# Mutating a nanobody against nucleoside-diphosphate kinase

The target is nucleoside-diphosphate kinase from a Lentimicrobiaceae bacterium: MRSTSDIQEDGFGYNSTMLADYDSFIIIKPKFLRYTDEIIKDLHRHDFIIIEAEEKTLTREEAETIYSCHKGKPFFDELVEYMTSGPCIGMILLSPFSDKYHATEVLLQIKSKYRKRYSIDKTRNVMHCSDSYQSALHEAETFFNQH

The starting nanobody, numbered sequentially like the target: QVQLQESGGGLVQAGGSLTLSCAVSGLTSDRVVTGWFRQAPGKEREFVAAIISSNGRTYYTDSVKGRFTISRDNAKNTVFLQMNSLKPEDTAVYYCAAVDRDQSTYSSRGFLFDYWGQGTQVTVSS

In silico complex, binder last:
């Protein structure tokens, strides 16, 4: 469930639905949205399809939940502050691969390419990719269903 | 101009079958993805199935796997959704949608799929 303030593209009352059998979830981080079209073209080149997308500014609760594996680390507060500092874009992806590890490997290669090219630092590093199927379900549920 | 025209909707009993068609014109690229979305009364629009024109690869949401089949007639640029073992929960307006992967932008149409049909009603009675 999404708040109306977080939905720019809801021309049909569109909202995220089931966290079904999808492979991956990504976030294009704040201040990197100008690379969205370039990233989408790369995803399509690898035969991913994007079935859900939303531009929103995360609440602190959402960001803390998505990045909960980093709680207690010295950079956690800075990461949460950054991820709530402006709009980001979350996307649910279906991959062409039956092996979810291969889908993750391809996404990590894409992430590495953009991080190498455009990262400012270890926090402002372009994009977030879920690192497993379990993480993708949890993170997508948090991103799309909070309001 | 790009046009998508759905046909094949209607009323069917639970357990029955329907075939939806989507005629796609104005897109000549092999890099087109064509798919189906649906919107049930009082619910948000959801992804159903998609097919990539260049390699025939298909994608399905979990609730339709094993019951629905998406396919493409290469010669006529027409995409089909064969719906078998229909349930009342499949009642919705079904929309054909398409994106040209070479020219798609996130914000160009307000949706990730850039082109949308008008929709066709599918009603599954018990």
């Amino acid at each position: 469930m999404r708040s109306t303030s977080d939905i720019q593209e809801d021309g049909f009352g569109y909202n995220s639905t089931m966290l079904a059998d999808y492979d991956s979830f990504i976030i294009i981080k704040p201040k990197f949205l100008r690379y969205t079209d370039e990233i989408i073209k790369d995803l399509h080149r690898h035969d991913f399809i994007i079935i859900e997308a939303e531009e929103k500014t995360l609440t602190r609760e959402e960001a803390e939940t998505i990045y909960s594996c980093h709680k207690g680390k010295p950079f956690f507060d800075e990461l949460v502050e950054y991820m709530t500092s402006g709009p980001c874009i979350g996307m649910i992806l279906l991959s062409p691969f039956s092996d979810k590890y291969h889908a993750t490997e391809v996404l990590l290669q894409i992430k590495s390419k953009y991080r190498k090219r455009y990262s400012i630092d270890k926090t402002r590093n372009v994009m977030h990719c879920s690192d497993s199927y379990q993480s993708a379900l949890h993170e997508a549920e948090t991103f799309f269903n909070q309001h | 101009q790009v046009q998508l025209q759905e046909s094949g909707g209607g009323l069917v009993q639970a357990g029955g079958s329907l075939t939806l068609s989507c005629a796609v014109s104005g897109l000549t690229s092999d890099r087109v993805v064509t798919g189906w979305f649906r919107q049930a009364p009082g619910k948000e629009r959801e992804f159903v199935a998609a097919i990539i024109s260049s390699n025939g690869r298909t994608y399905y949401t979990d609730s339709v796997k094993g019951r629905f089949t998406i396919s493409r007639d290469n010669a006529k640029n027409t995409v089909f959704l064969q719906m078998n073992s229909l349930k009342p929960e499949d009642t919705a307006v079904y929309y054909c949608a398409a994106v040209d992967r070479d020219q798609s932008t996130y914000s160009s149409r307000g949706f990730l799929f850039d082109y949308w049909g008008q929709g066709t009603q599918v009603t599954v009675s018990s």

Every structure and binding effect described here is computed, not measured.

## Trial 1: R101→L/S104→T

Binder R101 lies against target H44, hydrogen-bonds to its backbone and forms a salt bridge with D47. Binder S104 grazes H44. Is binding gained or reduced with R101→L/S104→T?

Prediction: Gained. This becomes the template, the best design so far, on which further mutations are made.

L101 still rests on H44, and T104 adds packing and a hydrogen bond there. The nanobody shifts, and its R31 takes over the salt bridge. A closer fit around the histidine may explain the gain, though neither mutation is tested alone.

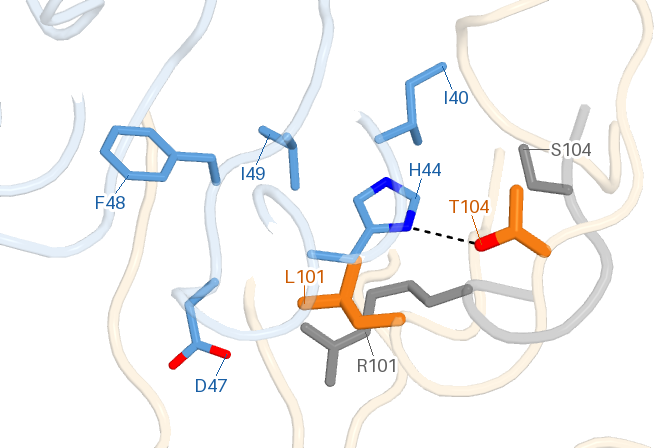
R101→L/S104→T near target H44 and D47, with old side chains gray, new ones orange and target residues blue. Each close-up shows one of several predicted models, with close polar atoms joined by dashes; a bond that most other predictions lack is treated as absent in the text.

## Trial 2: R31→S/Y106→Q/S108→A

Binder R31 bonds to target H44 and D47, Y106 leans on target I40, and S108 hydrogen-bonds to target E55. Should I expect R31→S/Y106→Q/S108→A to boost binding?

Prediction: No, expect a steep decline. The template stays.

S31 and Q106 find no lasting partners, and A108 only brushes the surface. Losing polar bonds and aromatic packing together probably accounts for the drop.

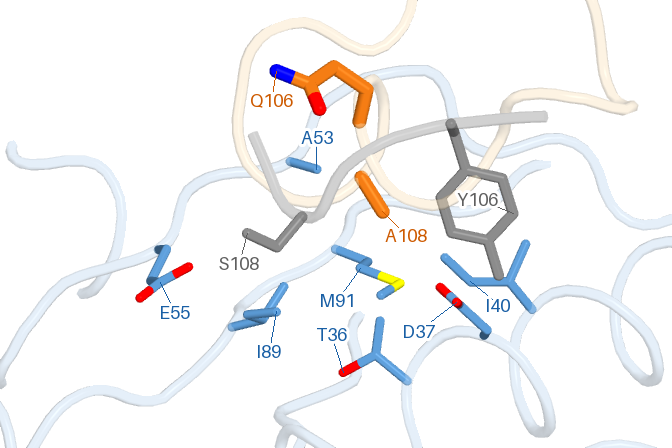
Y106→Q/S108→A near target T36, I40 and E55.

## Trial 3: Y59→T/F111→Y

Binder Y59 covers target I49, L94, S95 and P96 and hydrogen-bonds to the D47 backbone. Binder F111 skims target A53. Would Y59→T/F111→Y disrupt binding?

Prediction: Yes, binding is disrupted, and both mutations are dropped.

T59 reaches only L94, while Y111 still skims A53. The likelier cause is position 59, where threonine is too short to replace a broad ring.

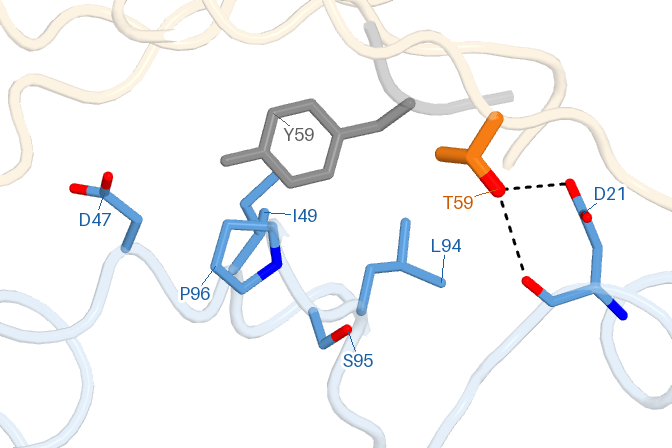
Y59→T near target D47, I49, L94 and P96.

## Trial 4: R57→N

Binder R57 rests on target P96 and hydrogen-bonds to its backbone. Is binding gained or reduced with R57→N?

Prediction: Gained, so N57 joins the template.

The smaller, neutral asparagine keeps the P96 contact but loses the hydrogen bond as the nanobody shifts. These contacts do not explain the improvement.

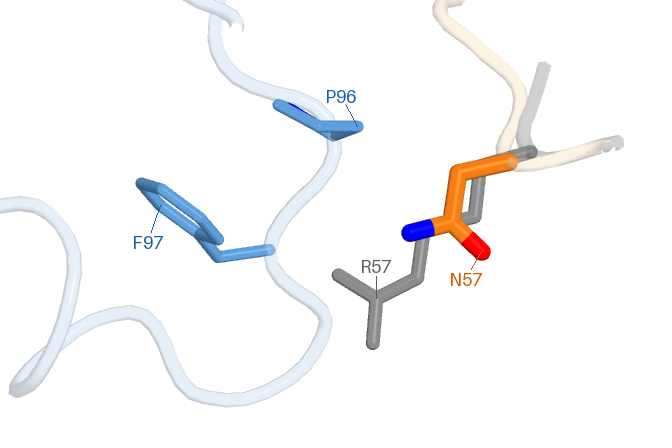
R57→N beside target P96 and F97.

## Trial 5: F111→Y

Binder F111 now sits against target I89 and M91. Should I expect F111→Y to boost binding?

Prediction: No, expect essentially no change. The template keeps F111.

Y111 contacts target I40, A53 and M91, so either ring seems to suit this nonpolar surface. That points further toward Y59→T as the cause in trial 3, although the template differed.

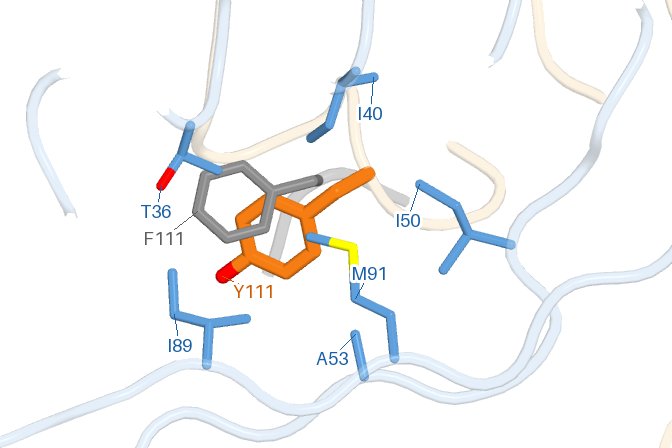
F111→Y among target I40, A53, I89 and M91.

## Trial 6: L101→E

Binder L101 presses against target H44. Would L101→E disrupt binding?

Prediction: Yes, binding weakens, so L101 stays.

E101 keeps that contact and adds a hydrogen bond, but the nanobody moves. Binder D62 gains a salt bridge to target K100, while binder R31 loses its bonds to target H44 and D47. A negative charge near D47 may cost more than the new bonds return.

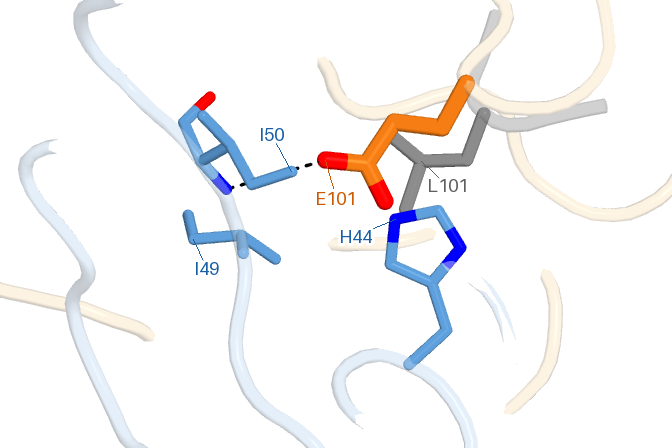
L101→E near target H44, I49 and I50, with the old binder overlaid on the new pose.

## Trial 7: Q103→K/S107→P/L112→Y

Binder Q103 and S107 have no stable target partners, while L112 lies along target I50, I51 and E52. Is binding gained or reduced with Q103→K/S107→P/L112→Y?

Prediction: Gained. All three enter the template.

Y112 touches I50 and forms a backbone hydrogen bond with I51, P107 settles on target A53, and K103 makes only glancing contact. In the shifted pose, binder F37, N57 and D62 engage target I51, D47 and K100 respectively, while R31 lets go. Proline may stiffen the CDR3 loop for pairing with the target strand, but no single mutation can be credited.

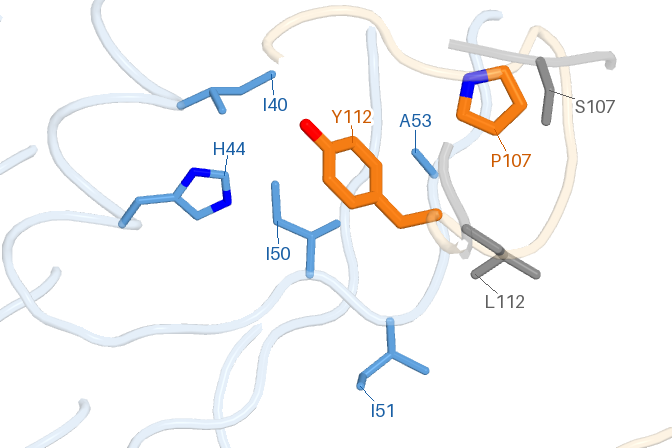
S107→P/L112→Y near target I50, I51 and A53, with the old binder overlaid on the new pose.

## Trial 8: I52→L

Binder I52 just reaches target D47 and I49. Should I expect I52→L to boost binding?

Prediction: No, expect about the same binding. I52 is retained.

L52 fits closer to D47, and binder R31 regains its bonds, but binder Y106 loses packing against target E55. These similar side chains appear interchangeable here.

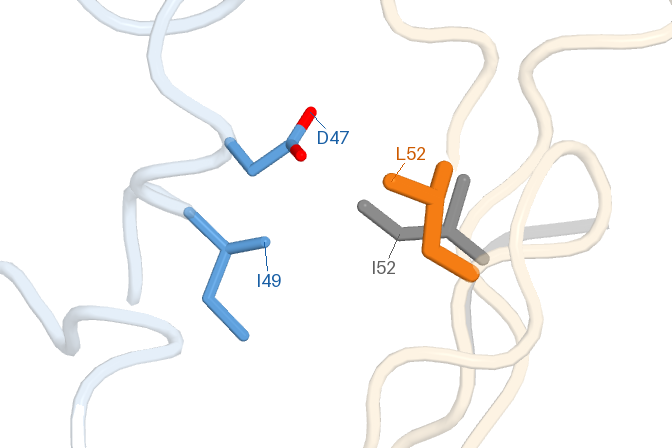
I52→L beside target D47 and I49.

## Trial 9: D102→E/R109→V/F111→T

Binder D102 has no regular target contact. R109 forms a salt bridge with target E54 and hydrogen-bonds to the target's F144 backbone, and F111 covers target I51 and E52. Would D102→E/R109→V/F111→T disrupt binding?

Prediction: Yes, binding suffers. The template is unchanged.

None of the new residues holds the target. Binder F37 also leaves I51, and binder T104 leaves target D37. Losses at 109 or 111 seem responsible, but this trial cannot separate them.

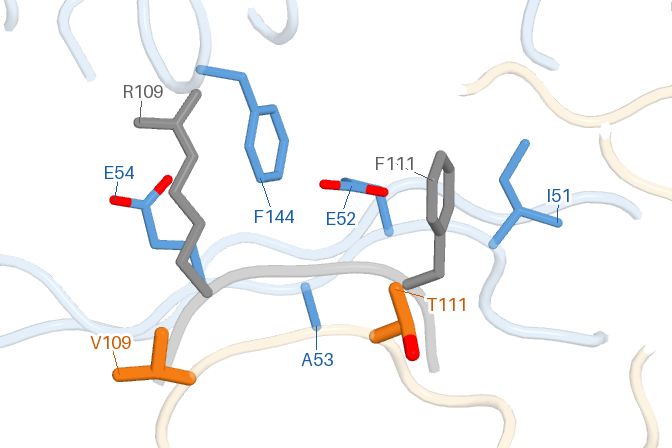
R109→V/F111→T near target I51, E52, E54 and F144.

## Trial 10: Y106→R

Binder Y106 nestles against target T36, E55 and I89, hydrogen-bonding to E55. Is binding gained or reduced with Y106→R?

Prediction: Neither; it is roughly unchanged, and Y106 stays.

R106 reaches target L33 and forms a salt bridge with E55. Charge pairing plausibly offsets the lost ring contacts.

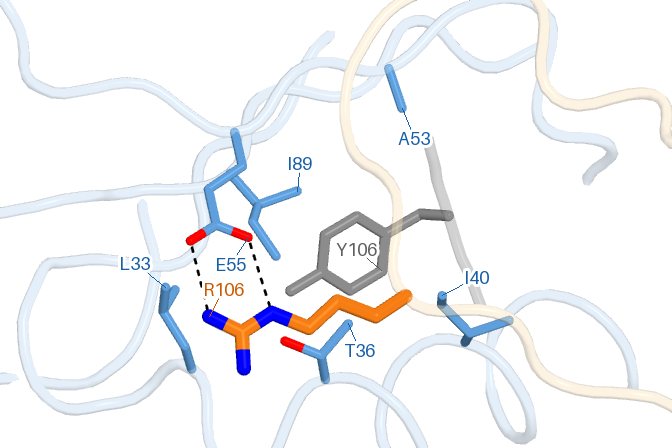
Y106→R near target L33, T36, E55 and I89.

## Trial 11: F111→T

The ring of binder F111 lies over target I51 and E52. Should I expect F111→T alone to boost binding?

Prediction: No, expect a decline. The template keeps F111.

T111 makes no lasting contact, and binder F37 and T104 lose the same partners as in trial 9. This mutation suffices for a predicted loss, perhaps because the ring also steadies the surrounding interface.

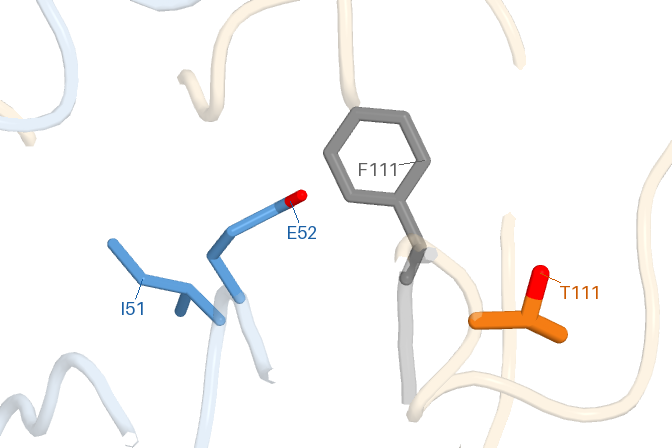
F111→T beside target I51 and E52.

## Trial 12: R109→V/F111→T

Binder R109 holds target E54 and F144, while F111 meets target I51 and E52. Would R109→V/F111→T disrupt binding with binder D102 left intact?

Prediction: Yes, binding is disrupted, and the pair is discarded.

Both positions disengage, and the nanobody shifts. The predicted decline therefore does not require D102→E, and the missing ring could be enough to explain it.

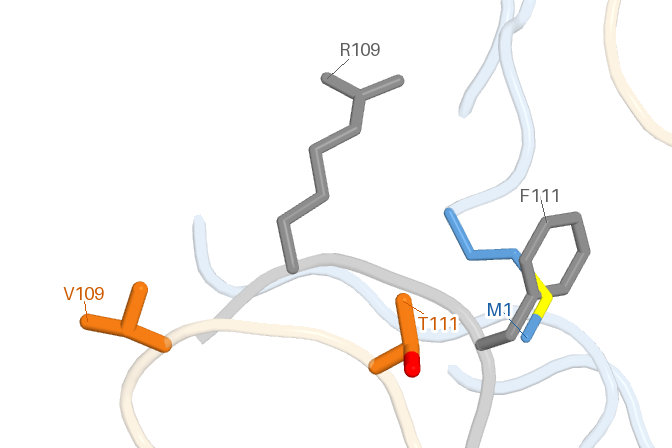
R109→V/F111→T with target M1, the old binder overlaid on the new pose.

## Trial 13: V33→I/N57→A/G110→K

Binder V33 touches target I49, N57 hydrogen-bonds to target D47, and G110 pairs backbone to backbone with target A53. Is binding gained or reduced with V33→I/N57→A/G110→K?

Prediction: Greatly reduced. None is kept.

I33 still touches I49, but the hydrogen bonds at 57 and 110 vanish, along with bonds from binder N55, D62 and L101. Lysine may not fit where glycine approaches the strand, although the other mutations could contribute.

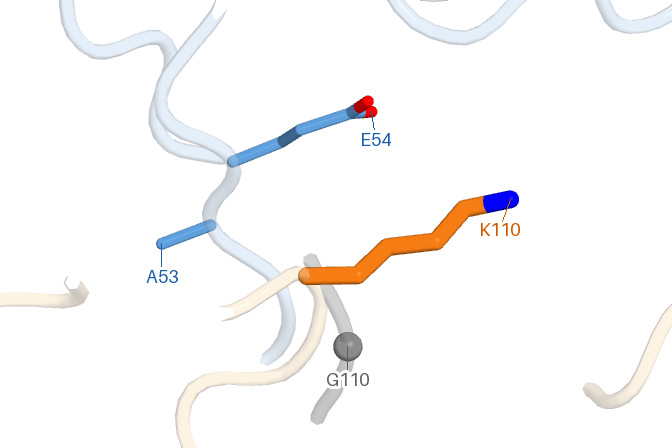
G110→K beside target A53 and E54.

## Trial 14: T105→R/R109→V

Binder T105 lacks a consistent target partner, while R109 bonds to target E54 and F144. Should I expect T105→R/R109→V to boost binding?

Prediction: No, expect no real change. The template stands.

R105 grazes target I40, and V109 rests on E54 without arginine's polar bonds. With F111 present, those bonds seem dispensable, unless R105 or the regained contacts of binder R31 compensate.

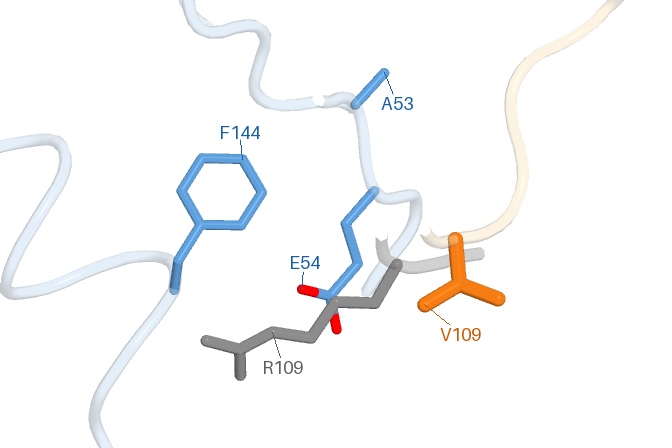
R109→V near target A53, E54 and F144.

## Trial 15: N55→V/R109→P/Y112→E

Binder N55 hydrogen-bonds to target D47, R109 engages target E54 and F144, and Y112 pairs with the target's I51 backbone. Would N55→V/R109→P/Y112→E disrupt binding?

Prediction: Yes, severely. The template is retained.

V55 and P109 lose their hold. E112 remains on the strand but bonds to the target's A53 backbone instead, and binder E44 ends up near target E52. Charge repulsion, a distorted loop and the lost D47 bond may each play a part.

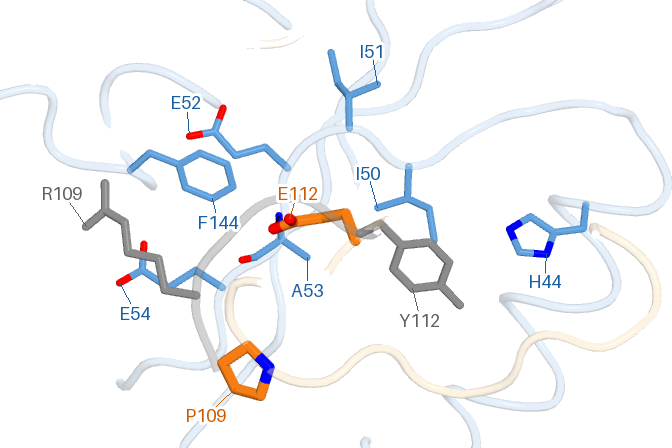
R109→P/Y112→E near target I51, E52, A53 and E54.

## What this target wants from a binder

The best design comes from trial 7 and carries R57→N/L112→Y together with R101→L/Q103→K/S104→T/S107→P. It is predicted to bind far better than the start, with a confidently modelled interface.

Its sequence: QVQLQESGGGLVQAGGSLTLSCAVSGLTSDRVVTGWFRQAPGKEREFVAAIISSNGNTYYTDSVKGRFTISRDNAKNTVFLQMNSLKPEDTAVYYCAAVDLDKTTYPSRGFYFDYWGQGTQVTVSS

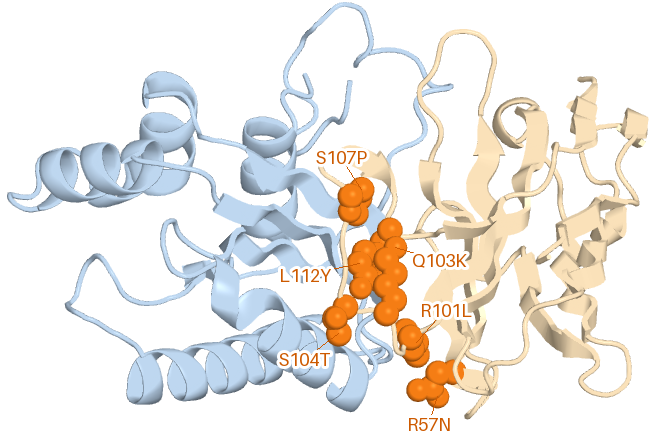
The whole final complex, with the target pale blue, the binder pale orange and mutated side chains as orange spheres.

The predictions favor a CDR3 that runs along the target strand, with binder S108, G110 and Y112 bonding backbone to backbone with target E55, A53 and I51. They favor an aromatic ring at binder 111 and probably at 59, where tyrosine joins V33, F37 and F47 in covering the hydrophobic patch of target I49, I51 and L94.

Uncharged binder residues appear to suit the neighboring surface: L101 against target H44, T104 against target D37 and K41, and asparagines at 55 and 57 bonding to target D47. There is room for variation, since binder 52 accepts isoleucine or leucine, 106 accepts tyrosine or arginine, and 109 tolerates valine, at least alongside T105→R.

The predictions disfavor glutamate at binder 101 and threonine in place of the ring at 111 or, probably, 59. The largest predicted losses come from combined mutations that break several polar bonds at once, so their members, including G110→K and Y112→E, deserve caution without individual blame.